The binder lies across one face of a β-sheet on the target, a DUF4440 domain-containing protein from Bacteroidota, and also touches the loops at the edge of that face. The surface is mixed: greasy and aromatic side chains line much of it, with a cluster of acidic residues toward one side. No binding was ever measured here; every structure and every effect described below was computed by a structure prediction model, and whether any of these designs really binds is unknown.

Target sequence: MSKKTSSMTKTLTSLLLIFLLAACAPKNSDYESEIRQVEQAFNDLAASKGIKEAFLTFADDSAVIVRNNQIYKGKSAIGSYFDQSTLQNITLTWEPEFIEVSEDGTLGYTYGPYHFQAEDSTGQQIKSEGLFHTVWKKKSDGSWKYVYD

The binder is a 73-residue minibinder that meets the target through its first two helices.

Starting binder sequence: DSEEDRRFARNLKGLAEMLEKRGLPEQALQQFRNELEFYKLLGSPYLVEKARKAVEEWEERVEREEREEREER

This is the structural model for those sequences.
């Protein structure tokens, strides 16, 4: 075996050991579990402290939300978007039906159903349903923050 | 086009297919319009073109359904 072949063999053997340890698909399912957990934490915070607090807490510094073709970039703009609402007693719940994580575990993609309920300024019930789409980025400290919603 | 870009495009297509199955073509159109603006910020010509084509396709679909509803009234 040449010196290069031996080096590649050691690298491949190390990759095979890592691959064999991940052969139970625990690494991909671990990332999906992390995303399910962050989506659940996001949902829980929205329920306990309101949607503005939740959206700001889970936003990356570079996050954008896009609503009605308008871009709200960064936490200040996102907060201002929610401050414009006159809706009361807001309930927003969602569950991802689809989760995909990039191979390096740094980007997560979710979409699934959401359910929205609120009251307008006259007390009339507002209900809406649809699908959400969120892009998550894993930060260097291991936390997930959304970059797009 | 990067692997990340191909993942974005695949996920956008999957979302649109799910919206179509649920009878929500107007929401699918709005989602593609939102993604188009996001992809412009990302600066990916590949993703912008994919989203632009999706917007065009879904604009035609929504307009056709609105016309059919008006004709039924």
């Amino acid at each position: 075996m040449s010196k290069k072949t031996s080096s590649m063999t050691k690298t491949l053997t190390s990759l095979l050991l890592i691959f064999l340890l991940a052969a139970c698909a625990p690494k991909n399912s671990d990332y999906e579990s992390e995303i399910r957990q962050v989506e659940q934490a996001f949902n829980d915070l929205a329920a306990s402290k309101g949607i503005k607090e939740a959206f700001l807490t889970f936003a990356d510094d570079s996050a954008v939300i896009v609503r009605n073709n308008q871009i709200y970039k960064g936490k200040s703009a996102i907060g201002s978007y929610f401050d414009q609402s006159t809706l009361q007693n807001i309930t927003l719940t969602w569950e991802p039906e689809f989760i995909e994580v990039s191979e390096d575990g740094t980007l997560g993609y979710t979409y699934g159903p959401y359910h929205f309920q609120a009251e307008d300024s006259t007390g009339q019930q507002i209900k809406s349903e649809g699908l959400f789409h969120t892009v998550w980025k894993k930060k260097s400290d291991g936390s997930w923050k959304y970059v797009y919603d | 086009d990067s692997e990340e870009d191909r993942r974005f495009a695949r996920n956008l297509k999957g979302l649109a297919e799910m919206l179509e199955k649920r009878g929500l073509p107007e929401q699918a159109l709005q989602q593609f319009r939102n993604e188009l603006e996001f992809y412009k910020l990302l600066g990916s010509p590949y993703l912008v073109e994919k989203a632009r084509k999706a917007v065009e396709e879904w604009e035609e679909r929504v307009e056709r359904e609105e016309r059919e509803e008006r004709e039924e009234r």

In the starting model, helix 1 of the binder ran past the target's acidic patch, where binder R7 and R10 formed salt bridges with E100 and binder R22 formed one with E97. Between these charges, binder F8, L15, M18 and L19 packed on target residues including Y109, Y111, L131 and V135. Helix 2 covered the other side: binder F38 and L41 sat on V64, with Y148 and I71 close by, while binder E35 hydrogen-bonded to H133 and Y148. This design was the first running best.

The first mutant carried N34W, in the middle of helix 2, and its predicted effect was strongly negative. In the running best, the N34 side chain hydrogen-bonded to the backbone of target V66 and also packed against that residue. With tryptophan there, the model no longer placed the residue with any confidence. Tryptophan is much larger and cannot replace the amide group of asparagine, which probably cost the design this polar contact. The starting design remained the running best.

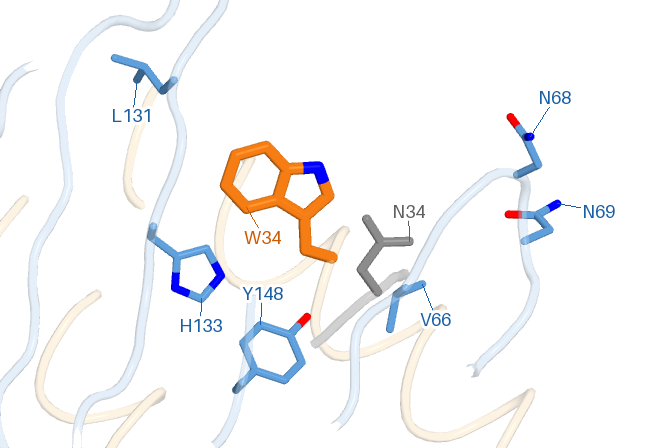
Close-up of N34W, with the old side chain in gray, the new one in orange and target residues in blue, including V66, N69 and Y148. The close-ups each come from a single predicted structure, whose polar contacts are dashed; the description keeps to bonds found in a majority of the models.

The next mutant combined N11S on helix 1 with E35L on helix 2, and it scored below the running best. N11 had packed on target Y109; S11 still did, and its backbone gained a hydrogen bond to Y111. L35 kept packing on Y148 and touched H133, but the hydrogen bonds that E35 had made to both were gone. Elsewhere, binder R7 exchanged its salt bridge with E100 for one with D104, and R10 lost its own bridge to E100. Leucine cannot hydrogen-bond through its side chain, so the lost polar contacts may have mattered, but the two substitutions were not separated. Neither was kept.

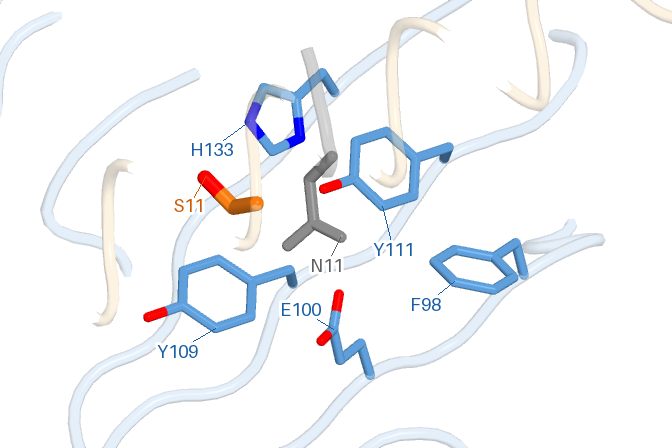
Close-up of N11S, with target residues F98, E100, Y109, Y111 and H133.

L41H, near the end of helix 2, was tried alone and brought a predicted gain. L41 had packed on target V64 and I71. H41 held on to both and reached K73 as well, while neighboring binder residue E37 moved its packing from I71 to V66. Histidine is both polar and aromatic, which perhaps suits a spot where greasy residues lie beside a lysine. The L41H mutant became the running best.

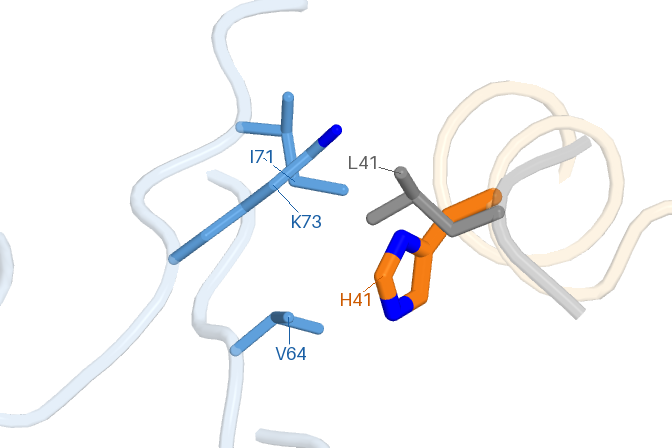
Close-up of L41H, with target residues V64, I71 and K73.

Two helix 1 substitutions, N11K and G14W, came next, for a large predicted loss. K11 swapped the packing on target Y109 for packing and a hydrogen bond at Y111. W14 packed on F98, where G14 had made only slight contact with Y111. In exchange, binder E4 let go of L107, R7 lost its salt bridge with E100, and F8 no longer packed on Y109. The bulk of tryptophan may have disturbed its neighbors, though the pair cannot be untangled. The running best was unchanged.

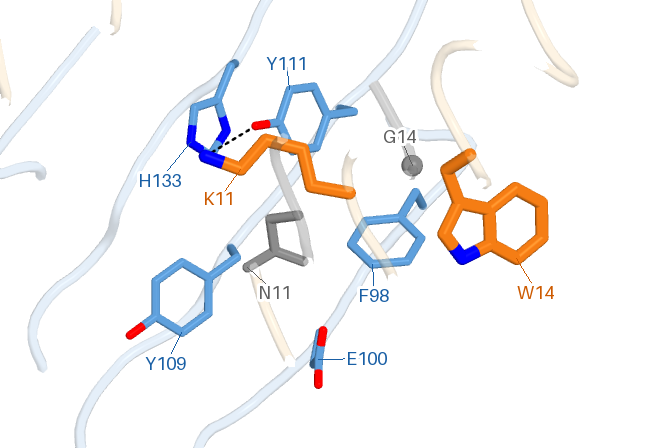
Close-up of N11K and G14W, with target residues F98, E100, Y109, Y111 and H133.

E35I and F38H, both on helix 2, were then made together, and the mutant scored far below the running best. I35 gave up the hydrogen bonds of E35 to target H133 and Y148, and packed on Y109, V135 and Y148 instead. H38 still touched V64 and Y148 and added I71. The binder had settled into a different pose, so these contacts do not compare one for one. Histidine is smaller and more polar than phenylalanine, which may have weakened the greasy packing. Both substitutions were dropped.

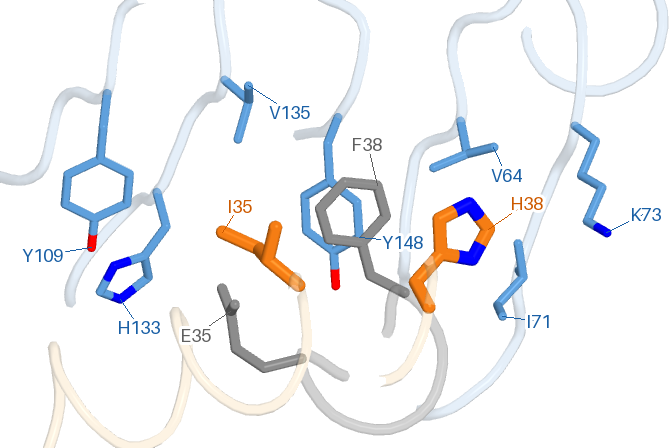
Close-up of F38H and E35I, with target residues including V64, I71, H133 and Y148.

A triple mutant followed, with N11R and R22E on helix 1 and E37D on helix 2, and its predicted effect was strongly negative. In the running best, N11 packed on target Y109, R22 formed a salt bridge with E97 and packed on P113 and L131, and E37 packed on V66 and N69. None of the three new residues was placed confidently. R22E put a negative charge where a positive one had faced E97, so repulsion may have contributed, but no single substitution can be blamed. The running best stood.

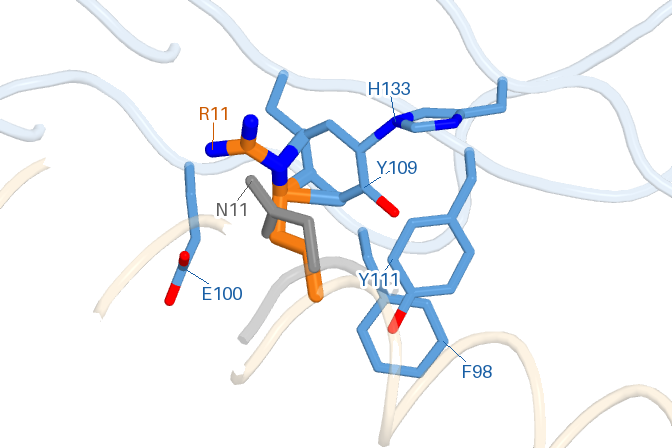
Close-up of N11R, with target residues F98, E100, Y109, Y111 and H133.

G14A, a single substitution on helix 1, produced a large predicted loss. G14 had made only slight contact with target Y111, and A14 made no lasting contact at all. The larger changes were nearby: binder R7 and R10 both lost their salt bridges with E100, and L15 stopped packing on H133. Alanine adds only a methyl group, and the contacts show what was lost without showing why. Glycine stayed at 14.

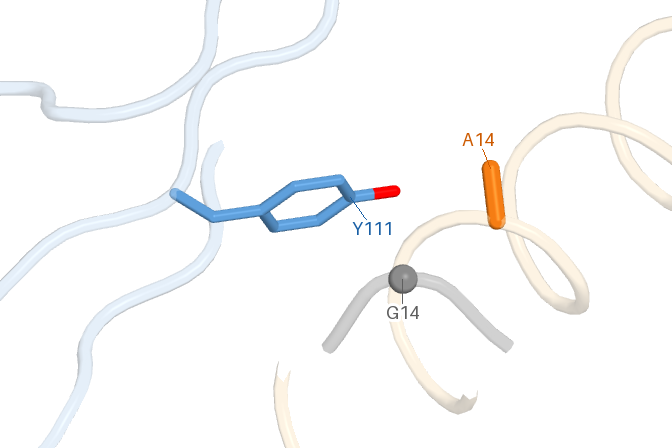
Close-up of G14A, with target residue Y111.

M18Y on helix 1 was paired with E35L on helix 2, and this mutant scored above the running best. M18 had packed on target E97, Y111 and L131; Y18 kept all three, added F98 and G112, and hydrogen-bonded to E97. L35 lost the side-chain hydrogen bonds of E35 but packed on Y148, and its backbone bonded to the same residue. R7 also moved its salt bridge from E100 to D104. Tyrosine can pack and hydrogen-bond at once, a likely advantage beside both aromatic residues and an acid. Since E35L had been part of a losing pair earlier, its own share is unclear. The double mutant became the running best.

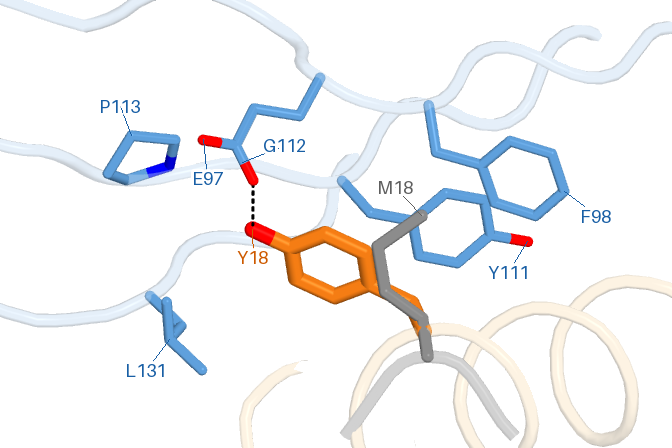
Close-up of M18Y, with the old binder laid onto the new pose and target residues including E97, F98, Y111 and L131.

R22Q, at the end of helix 1, left the prediction essentially level with the running best. R22 had formed a salt bridge with target E97 and packed on L131; Q22 kept only the packing. Glutamine is uncharged, so the bridge had to go, and its loss appears to have been tolerated. With no gain to justify it, the substitution was not carried forward.

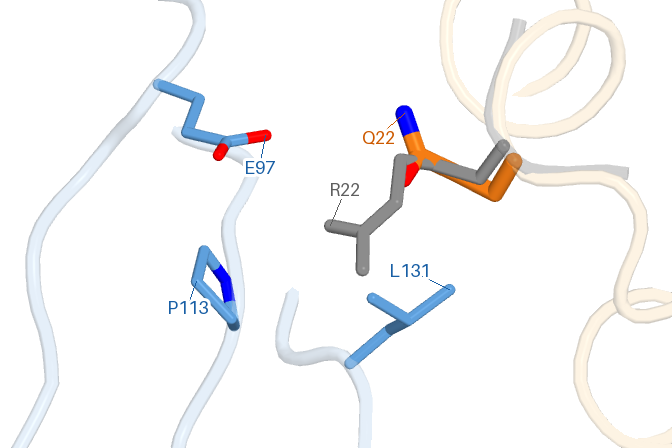
Close-up of R22Q, with target residues E97, P113 and L131.

F8L on helix 1 and F38M on helix 2 were tried together, and a large predicted loss resulted. F8 had packed on target L107, whereas L8 only grazed L107, Y109 and V135. F38 had packed on V64, V147 and Y148, and M38 kept Y148 alone. Binder E37 and H41 also lost their packing on V66 and V64. Replacing two aromatic rings with flexible aliphatic chains probably thinned the greasy contact, though the pair does not show which mattered more. The running best kept both phenylalanines.

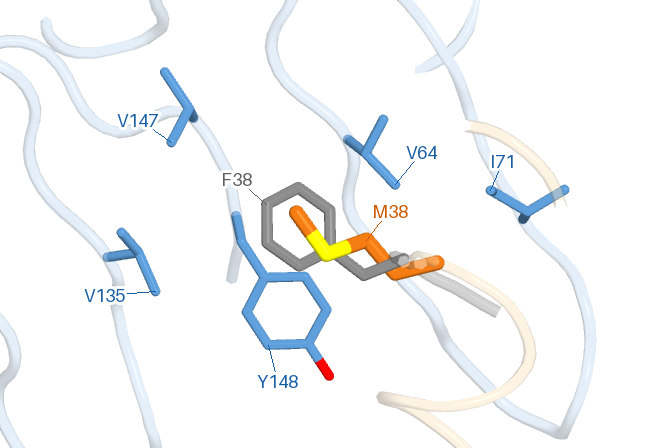
Close-up of F38M, with target residues V64, I71, V135, V147 and Y148.

The same two positions were changed again, this time as F8I and F38I, and the mutant scored far below the running best. Neither isoleucine was placed with confidence, so the packing of F8 on target L107 and of F38 on V64, V147 and Y148 could not be relied on. Isoleucine is greasy but smaller and not aromatic, which suggests that hydrophobicity alone was not enough across this pair. Both were discarded.

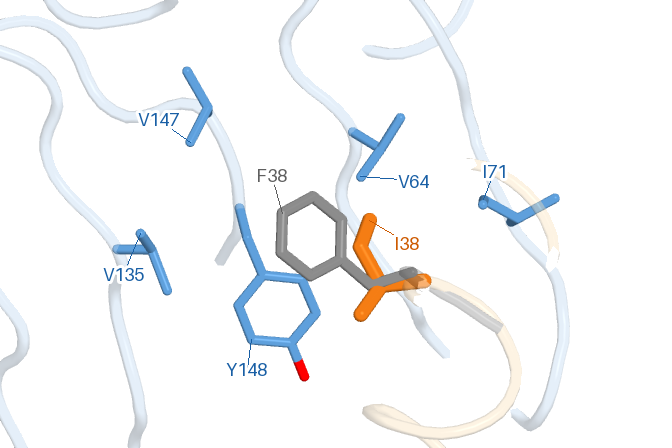
Close-up of F38I, with target residues V64, I71, V135, V147 and Y148.

Y18R, alone on helix 1, had a negative predicted effect. Y18 had hydrogen-bonded to target E97 and packed on E97, F98, Y111, G112 and L131. R18 packed only on F98 and Y111 and, despite its positive charge, formed no salt bridge with E97. Some contacts appeared elsewhere, including binder F8 on Y109 and L35 on H133, without making up the difference. The loss of the tyrosine's broad packing is the likeliest reason. Y18 stayed.

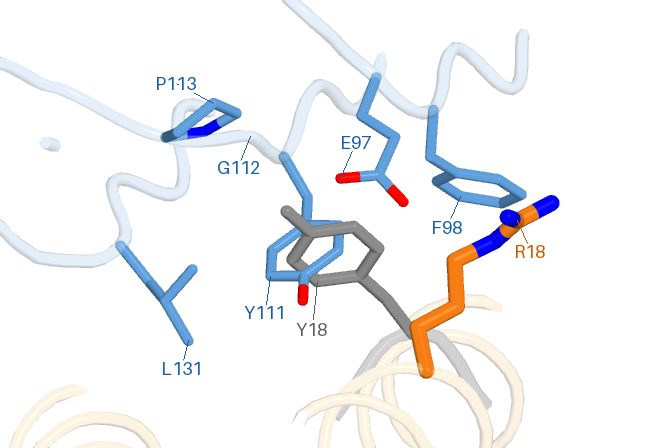
Close-up of Y18R, with target residues including E97, F98, Y111 and L131.

Another triple mutant joined G14T and R22K on helix 1 with E37L on helix 2, and the prediction improved on the running best. T14 packed on target F98 and hydrogen-bonded to Y111, where G14 had made only slight contacts. K22 preserved both the salt bridge with E97 and the packing on L131. L37 kept V66 and added N69 and Q70. A few contacts went, among them the packing of binder F38 on V147. Threonine's hydroxyl and leucine's greasy side chain may each have helped, but they were never tested apart. All three substitutions entered the running best.

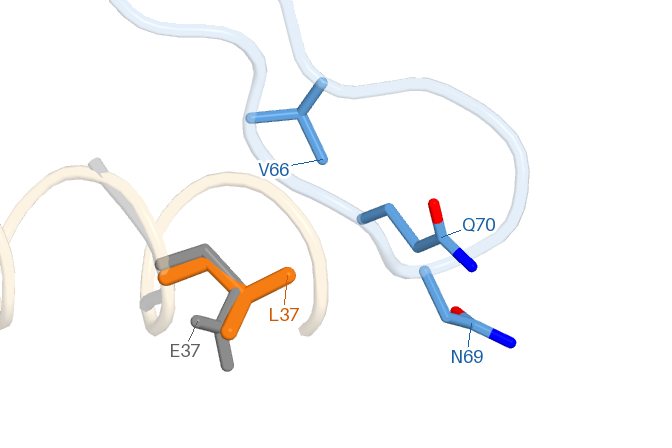
Close-up of E37L, with target residues V66, N69 and Q70.

R7G and Y18F on helix 1 were then combined with F38Y on helix 2, with no real change in the prediction. The binder shifted in its pose. G7 lost every steady contact, including the salt bridge of R7 with target D104. F18 packed on E100 and Y109 instead of E97, F98, Y111 and L131, and Y38 gained a hydrogen bond to K73. Binder D5 also formed a salt bridge with K73. The new contacts may have offset the lost ones. The running best was retained.

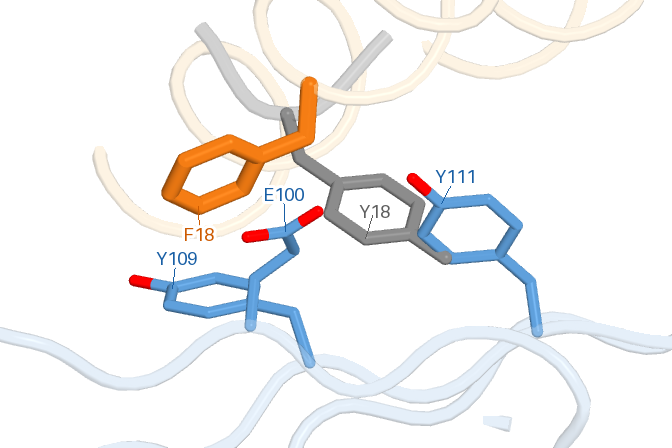
Close-up of Y18F, with the old binder laid onto the new pose and target residues E100, Y109 and Y111.

L19F, alone on helix 1, scored far below the running best. L19 had made only slight contact with target L131, and F19 had no dependable placement. The larger aromatic ring may simply have been hard to accommodate, though the contacts themselves say little. Leucine remained.

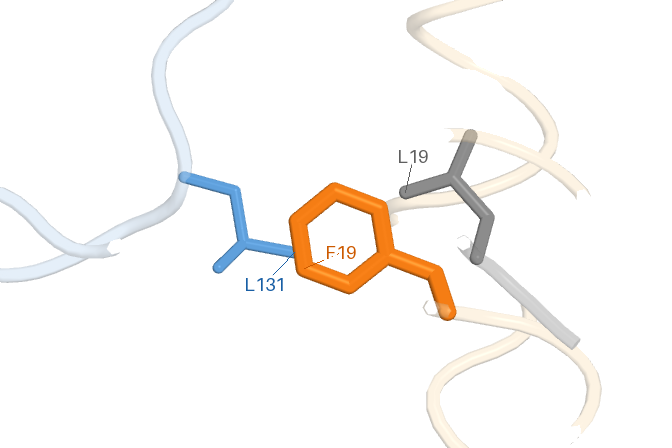
Close-up of L19F, with the variant laid onto the earlier design's pose and target residue L131.

R7K and L19A, both on helix 1, gave a predicted gain when made together. K7 kept its packing on target S102 and L107 and its salt bridge with D104, and added a hydrogen bond to T106. A19 made no steady contact, but binder Q27 and Q31 now packed on L131, and Q31 on H133 too. Against that, K22 left L131 and L37 left V66. Lysine carries the same charge as arginine, which fits the surviving salt bridge; which substitution produced the gain is unresolved. The pair was carried forward as the running best.

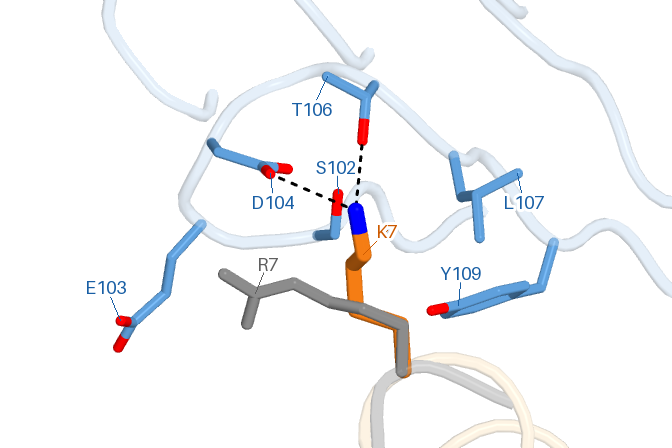
Close-up of R7K, with target residues including S102, D104, T106 and L107.

K7G tested the same helix 1 position alone, and the prediction came out about level. Only the backbone hydrogen bond to target Y109 survived; the packing on S102 and L107, the salt bridge with D104 and the hydrogen bond to T106 all vanished. Binder F8 picked up V147 and T14 picked up Y109, while binder E17 came close to E100, an unfavorable pairing of like charges. Glycine has no side chain to hold the lost contacts, yet they seem to have counted for little overall. K7 was kept.

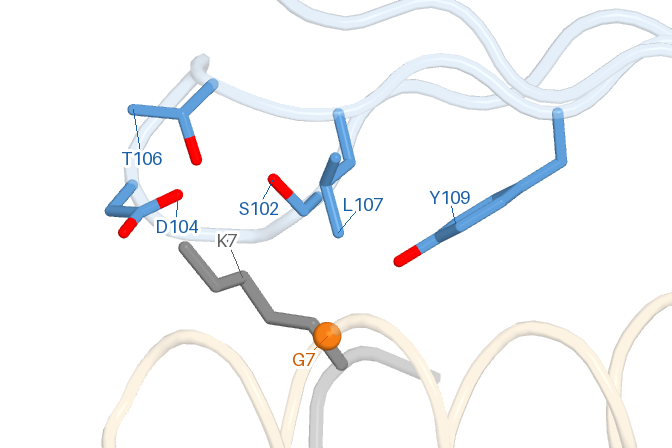
Close-up of K7G, with target residues S102, D104, T106, L107 and Y109.

The best design overall was therefore the R7K and L19A mutant, built on L41H, M18Y, E35L, G14T, R22K and E37L. It scored far above the starting design, and its interface was predicted with confidence.

Final binder sequence: DSEEDRKFARNLKTLAEYAEKKGLPEQALQQFRNLLLFYKHLGSPYLVEKARKAVEEWEERVEREEREEREER

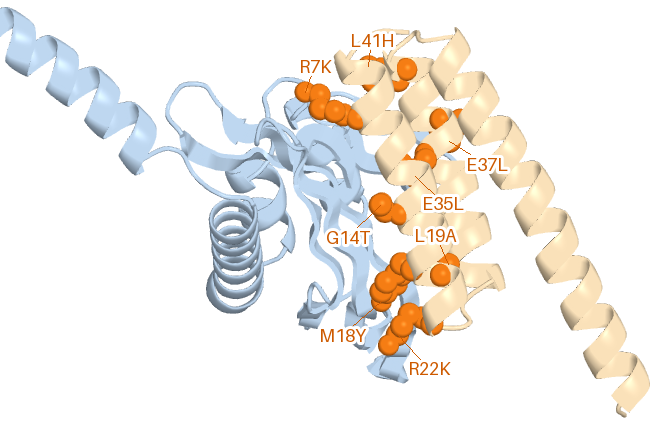
The whole final complex, with the target in pale blue, the binder in pale orange and the side chains that differ from the start as orange spheres.

For this target, the predictions favor a binder whose two helices bring aromatic and greasy side chains to the sheet and place polar groups where they have a partner. Position 18 on helix 1 is the clearest case: tyrosine packs among E97, F98, Y111 and L131 and hydrogen-bonds to E97, and arginine alone there was predicted to be worse. Phenylalanine is the safer choice at 8, facing L107, and at 38, facing V64, V147 and Y148. Leucine and methionine, or two isoleucines, fared badly there, but always as a pair, and tyrosine at 38 was tolerated only within a shifted triple mutant.

On helix 2, the predictions favor keeping asparagine at 34, where tryptophan did badly, and histidine at 41, beside V64, I71 and K73. Leucine at 35 and 37 belongs to the best design, but its separate value at either position is unproven.

Positive charge suits the acidic side of the target, yet it is not always essential: glutamine at 22 and glycine at 7 changed little. Glutamate at 22, facing E97, is best avoided, although it was tested only in company. Position 14 is sensitive, since alanine alone was harmful while threonine succeeded alongside other changes. Position 19 favors a small or modest side chain over phenylalanine. Asparagine at 11 is worth leaving alone, as every mutant that replaced it scored lower, though never through that substitution alone.